Designing a minibinder against a HicB family antitoxin

The target is a type II toxin-antitoxin system HicB family antitoxin from Eubacteriales.

Target sequence: MQELKVTVEIREENEWFVAVCEEYNLSVKGLTIEDALTELQRKLHEYLEDEQLSVNVSITFMIKMPV

Starting binder: NEEEEEEELDSLEFIVRYRPGGKSKVEIEVLFRSKKNGKLELQFEAENASDTEAIRAALRAALVFLGVPASKLDNMSASELYRLLKRVAAAQ

In silico complex, binder last:
């Protein structure tokens, strides 16, 4: 099984939460942290499936949230 | 230089380990910087946690470590916990 390490920054911008993953050039927004993270993971999962990488991949998220 | 930043907490960093689309054992290691307390590290595990529950657990753990009673954090979403964390960190 391959492990994929992914860094995600989650921050608040006005009324939105933004989740950014620079490694895969992904950026999403949501009204909640949950929505933003869920959408980011969905896009990453779609990318991995399109690249046929999802079969044997375990993902480790390093999450940073500015305070 | 005595004028170094006295900011209490700059960021919350934590690690969530899982497979895409599933639940697994989640390790949460909360790391944040504080001039007053140095580096704070908390480690705990959450089994069968979803992504959102891992984030909530990390935010909750940080708030409890900073002295917020756990009963005060019941029924708070991750977004609400994050906003509270920012207020509590600013008050340090």
């Amino acid at each position: 099984m391959q492990e994929l390490k992914v860094t995600v920054e989650i921050r608040e911008e006005n009324e939105w939460f933004v989740a950014v993953c620079e490694e895969y050039n992904l950026s999403v927004k949501g009204l909640t942290i949950e929505d933003a993270l869920t959408e980011l993971q969905r896009k990453l999962h779609e990318y991995l499936e399109d690249e046929q990488l999802s079969v044997n991949v375990s993902i480790t998220f390093m999450i940073k949230m500015p305070v | 230089n005595e004028e170094e930043e006295e900011e209490e907490l700059d960021s919350l960093e934590f690690i969530v380990r899982y497979r895409p689309g599933g639940k697994s054992k989640v390790e949460i290691e909360v790391l944040f910087r504080s001039k007053k307390n140095g580096k704070l590290e908390l480690q705990f595990e959450a089994e069968n946690a979803s992504d959102t529950e891992a984030i909530r657990a990390a935010l909750r753990a940080a708030l409890v470590f900073l002295g917020v009673p756990a009963s005060k954090l019941d029924n708070m979403s991750a977004s609400e916990l994050y906003r509270l964390l920012k207020r509590v960190a600013a008050a340090q």

Every structure and binding outcome here is computed, not measured.

1. Problem: Are the binder edits S to N at position 79 and Y to M at position 82 predicted to be harmful or helpful together? Solution: Very harmful, apparently. In the binder's third helix, S79 and Y82 lie against target F17 and hydrogen-bond to the target backbone, while Y82 also contacts target I33, M65 and P66. The variant cannot be placed reliably, and neither edit can be blamed alone. The start remains the running best.

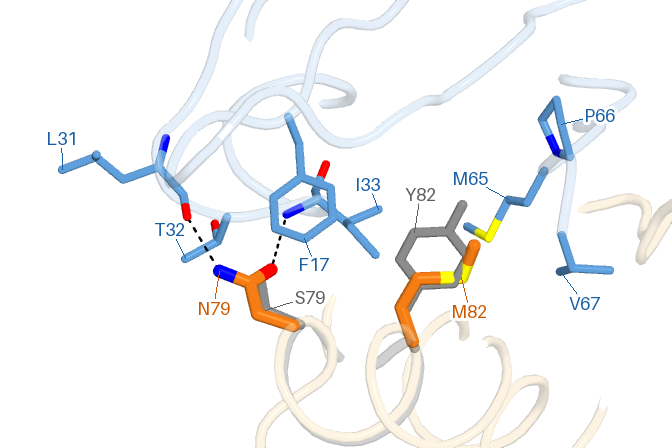
S to N at position 79 and Y to M at position 82 (old side chains gray, new orange), with target F17, I33, M65 and P66 in blue. Each close-up shows one of several predicted models, with close polar atoms joined by dashes; the text goes by what most predictions agree on, which may be fewer bonds.

2. Problem: Does V to L at position 16 weaken or strengthen the modelled grip? Solution: Neither, it is essentially unchanged. This first-strand residue keeps its backbone hydrogen bond to target F61. The longer leucine also reaches target I63, without evident benefit, so V16 stays.

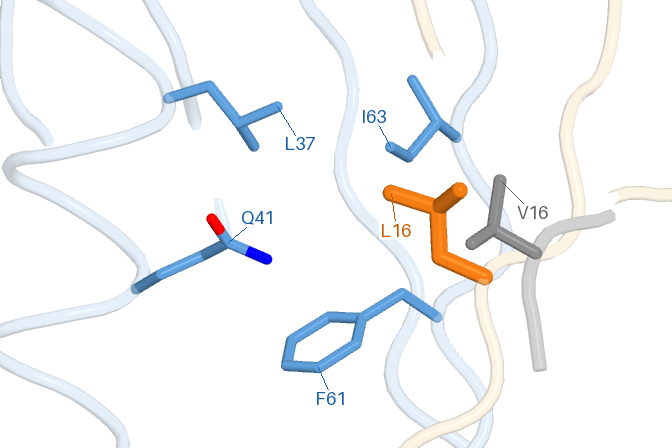
V to L at position 16, with target F61 and I63.

3. Problem: Should L to G at position 12 give worse predicted binding than the running best? Solution: No, better. This loop residue's backbone hydrogen bond moves from target M65 to V67. The adjoining strand slides too, pairing binder F14 with target M65 and binder V16 with target I63. Glycine's flexibility may permit this new alignment. The edit is carried forward.

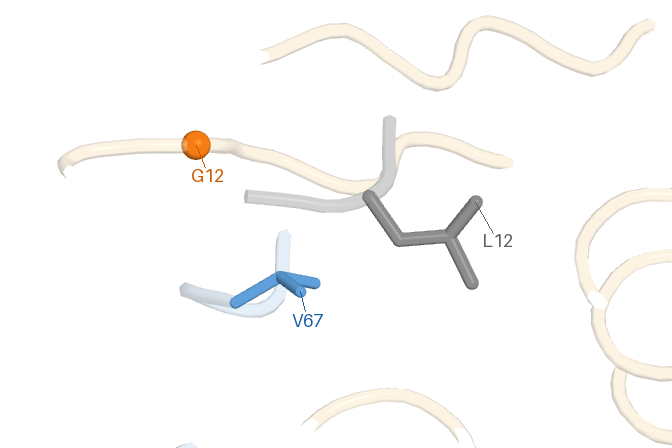
L to G at position 12, with target V67 and the old binder laid onto the new pose.

4. Problem: Is predicted binding enhanced by R to H at position 19? Solution: No, it is essentially unaltered. On the binder's first strand, both side chains rest against target T60. Histidine adds a hydrogen bond to it for no clear gain, and R19 stays.

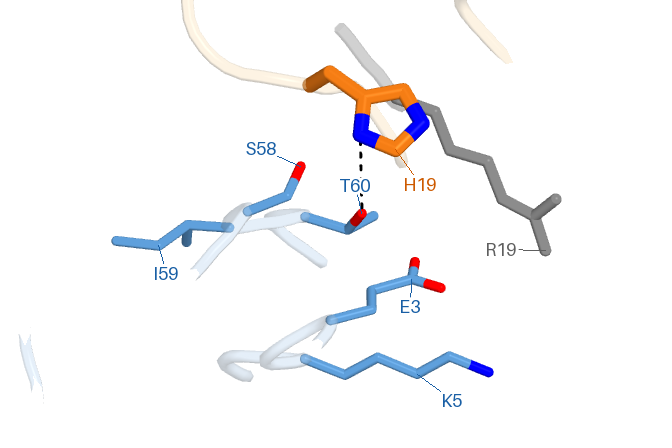
R to H at position 19, with target E3 and T60.

5. Problem: What is the computed consequence of D to F at position 51? Solution: Greatly reduced binding. D51, in the binder's first helix, hydrogen-bonds to target Q41. Phenylalanine contacts target L37, Q41 and I63, but the binder shifts and loses contacts with target K64, M65 and V67. The bulky ring may disturb the fit elsewhere, and it is discarded.

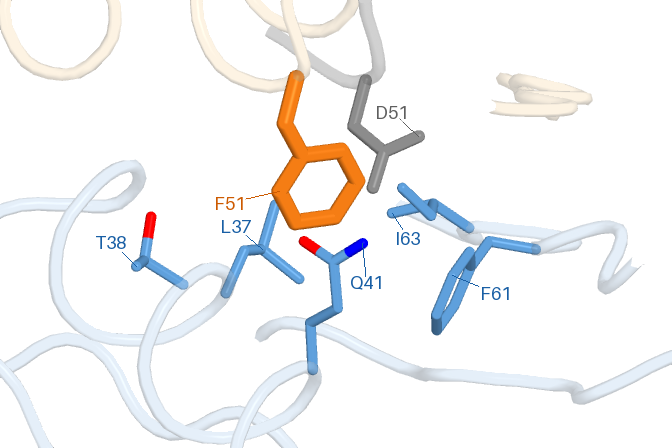
D to F at position 51, with target L37, Q41 and I63.

6. Problem: Does R to Q at position 83 make the modelled binder stickier? Solution: No, far less sticky. From the binder's third helix, R83 leans on target F17 and forms a salt bridge with target E12. The shorter, neutral glutamine offers only a hydrogen bond to E12, suggesting that charge and reach matter. R83 stays.

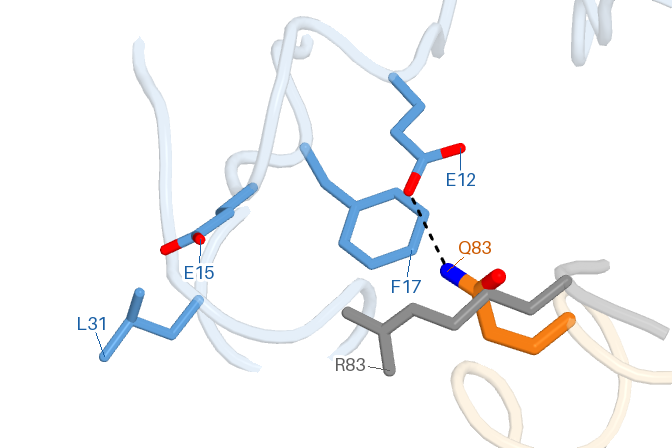
R to Q at position 83, with target E12 and F17.

7. Problem: Is D to N at position 51 predicted to be harmful or helpful? Solution: Harmful, apparently. Although similar in size to aspartate, asparagine loses the hydrogen bond to target Q41 and finds no lasting partner. The binder shifts, giving up backbone bonds to target M65 and V67. The local contacts do not explain so wide a disturbance. The edit is dropped.

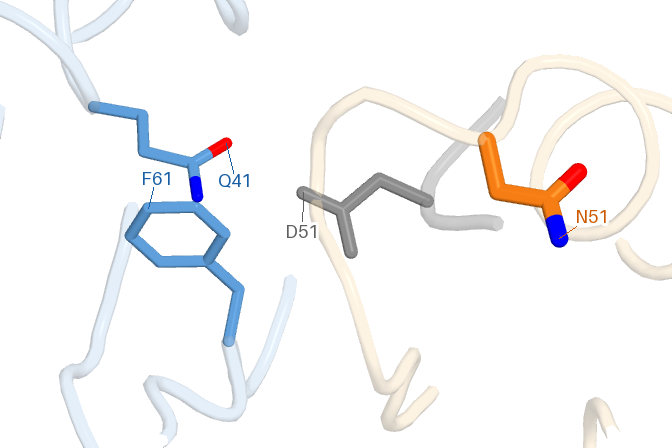
D to N at position 51, with target Q41 and F61.

8. Problem: Does S to F at position 79 weaken or strengthen the predicted grip? Solution: It weakens it greatly. Phenylalanine still touches target F17 but cannot make serine's hydrogen bonds to target E34 and the I33 backbone, and the binder moves. A small hydroxyl side chain seems to suit this spot, so S79 stays.

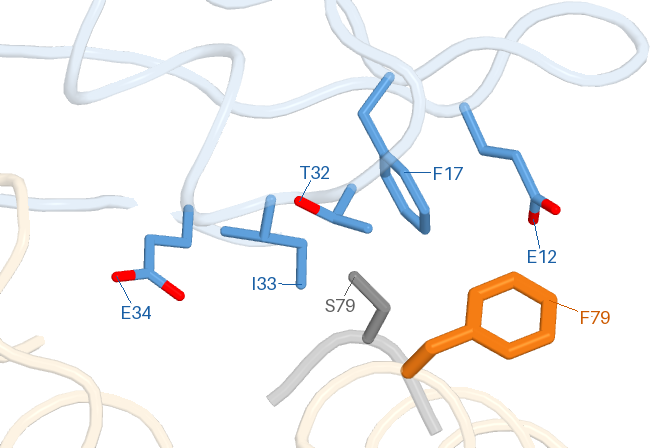
S to F at position 79, with target F17, I33 and E34.

9. Problem: Is the variant with K to E at position 86 expected to bind worse than the running best? Solution: Yes, far worse. K86, in the binder's third helix, forms a salt bridge with target E12. Glutamate preserves a contact with target V67 but puts a negative charge beside E12, probably turning attraction into repulsion. K86 stays.

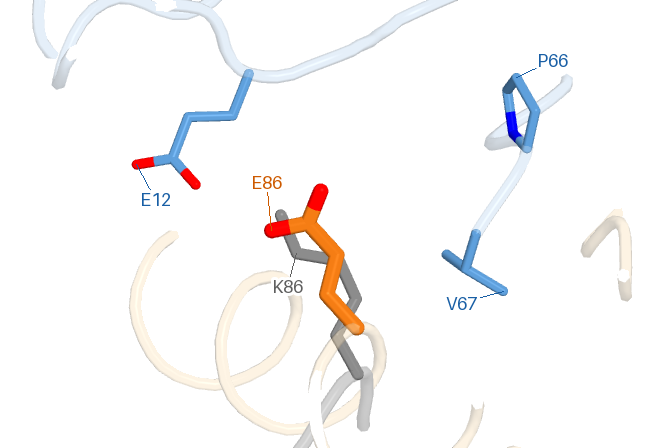
K to E at position 86, with target E12 and V67.

10. Problem: Is computed binding enhanced by D to Y at position 51? Solution: No, it is sharply diminished. Tyrosine keeps a hydrogen bond to target Q41 and lies against it, while target M65 trades contact with binder F14 for binder L59. Bonding to Q41 is evidently insufficient, and ring size may again be the trouble. The running best is unchanged.

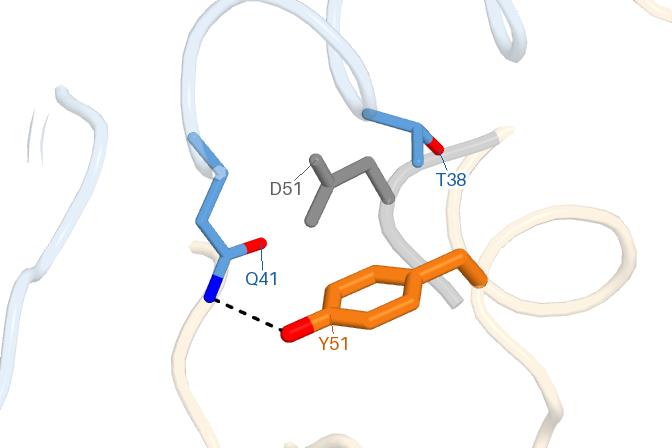
D to Y at position 51, with target T38 and Q41 and the old binder laid onto the new pose.

11. Problem: What is the predicted consequence of Y to G at position 82? Solution: Greatly reduced binding. Glycine removes both the ring that covers target F17, I33, M65 and P66 and the hydroxyl that bonds to the P66 backbone. No dependable binding arrangement emerges, suggesting that binder Y82 is an anchor. It is retained.

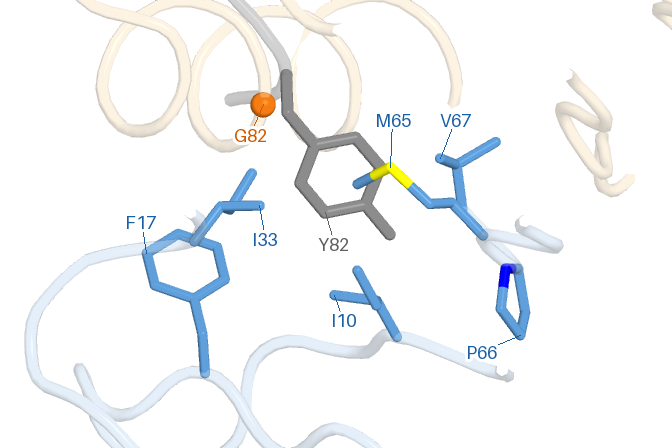
Y to G at position 82, with target F17, I33, M65 and P66.

12. Problem: Does L to I at position 85 make the modelled binder stickier? Solution: No, less sticky. In the binder's third helix, leucine sits against target V67, which isoleucine only grazes. The binder repositions, with its L40 and L42 replacing G12 and F14 as backbone partners of target V67 and M65. Branching nearer the backbone may spoil the fit, so L85 stays.

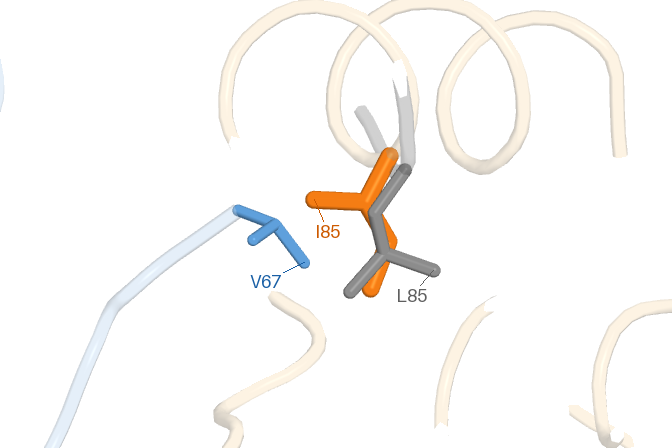
L to I at position 85, with target V67.

13. Problem: Is D to P at position 51 predicted to be harmful or helpful? Solution: Helpful, apparently. Proline exchanges the hydrogen bond to target Q41 for contact with target F61. A compact nonpolar residue may fit where aromatic rings are too large and polar asparagine finds no partner. P51 joins G12 in the running best.

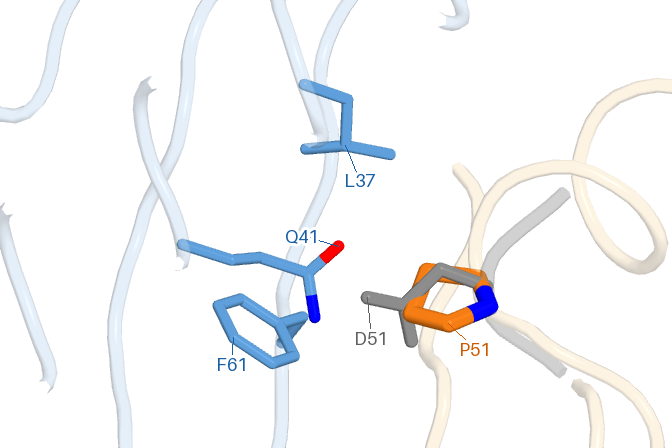
D to P at position 51, with target Q41 and F61.

14. Problem: Do I to Y at position 55 and Y to M at position 82 weaken or strengthen the computed grip? Solution: They weaken it greatly. In the binder's first helix, I55 contacts target I63 and M65; tyrosine keeps I63 but swaps M65 for target I10 and I33. Binder M82 still touches target F17 and I33, but loses M65 and the P66 backbone bond. Leaving target M65 less covered may matter, though neither edit is isolated. Both are dropped.

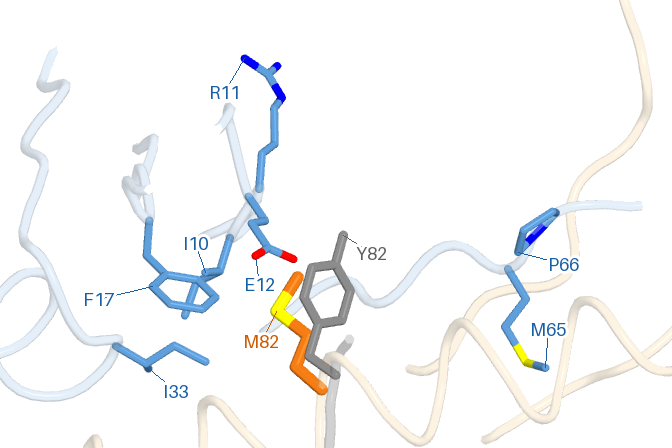
Y to M at position 82, with target F17, I33, M65 and P66.

15. Problem: Should F to M at position 32 with A to G at position 78 give worse predicted binding than the running best? Solution: Yes, far worse. On the binder's second strand, methionine loses phenylalanine's contact with target V67. Binder A78 only brushes target I33 and E34; glycine makes a backbone hydrogen bond to E34 but may loosen the third helix. Either edit could be responsible, and neither is kept.

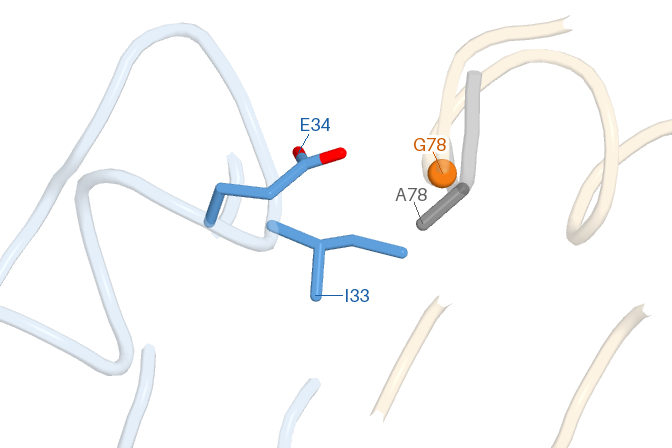
A to G at position 78, with target I33 and E34.

16. Problem: Is predicted binding enhanced by S to N at position 11 with F to V at position 14? Solution: Yes, enhanced. In the binder's loop, N11 reaches target V67, whereas serine has no consistent partner. On the strand, V14 loses phenylalanine's contact with V67 but still touches and hydrogen-bonds to target M65. Binder I55 and L59 gain contacts with target I33 and M65, respectively, perhaps reflecting a closer fit. The credit cannot be divided, and both edits are carried forward.

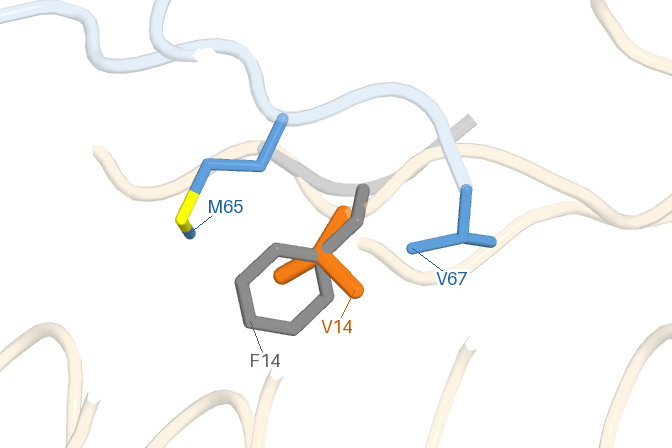
F to V at position 14, with target M65 and V67.

17. Problem: What is the modelled consequence of N to S at position 11 with R to V at position 19? Solution: Greatly reduced binding. Serine nearly loses touch with target V67. Valine scarcely reaches target T60 and cannot form the salt bridge that binder R19 now makes with target E3. Either loss could contribute, and both edits are dropped.

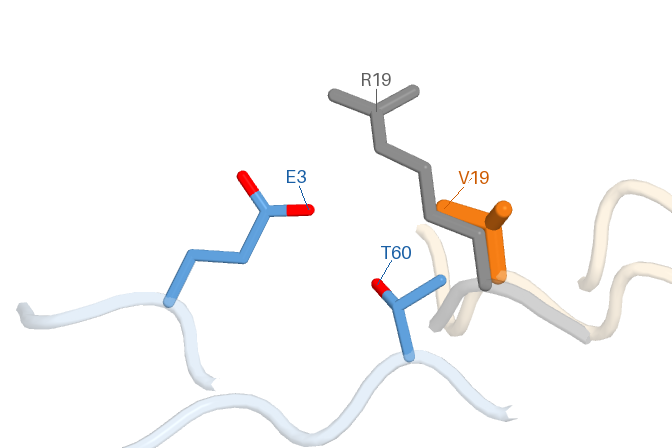
R to V at position 19, with target E3 and T60.

The overall best design comes from round 16. It carries N11, G12, V14 and P51 and is predicted to bind far better than the start.

Final binder: NEEEEEEELDNGEVIVRYRPGGKSKVEIEVLFRSKKNGKLELQFEAENASPTEAIRAALRAALVFLGVPASKLDNMSASELYRLLKRVAAAQ

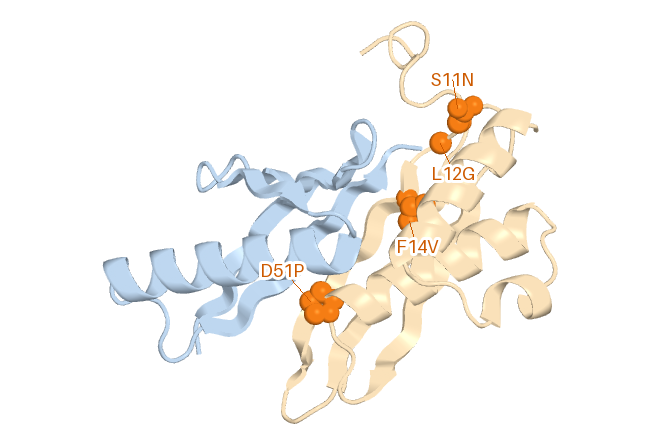
The final complex, with the target pale blue, the binder pale orange and side chains that differ from the start as orange spheres.

The predictions favor a binder whose G12, V14, V16 and Y18 pair backbone to backbone with target V67, M65, I63 and F61. They prefer flexible glycine at binder position 12, N11 and V14 as a pair, and compact proline at position 51. Binder R19 meets target E3, although histidine serves about equally in an earlier design, and nonpolar binder I55 and L59 cover target M65.

In the binder's third helix, they favor small, hydrogen-bonding S79, aromatic Y82 on the hydrophobic patch around target F17, positive R83 and K86 beside target E12, and L85 against target V67. The binder substitutions they disfavor are aromatic rings or asparagine at 51, phenylalanine at 79, loss of tyrosine at 82, isoleucine at 85, and neutralizing the charge at 83 or reversing it at 86.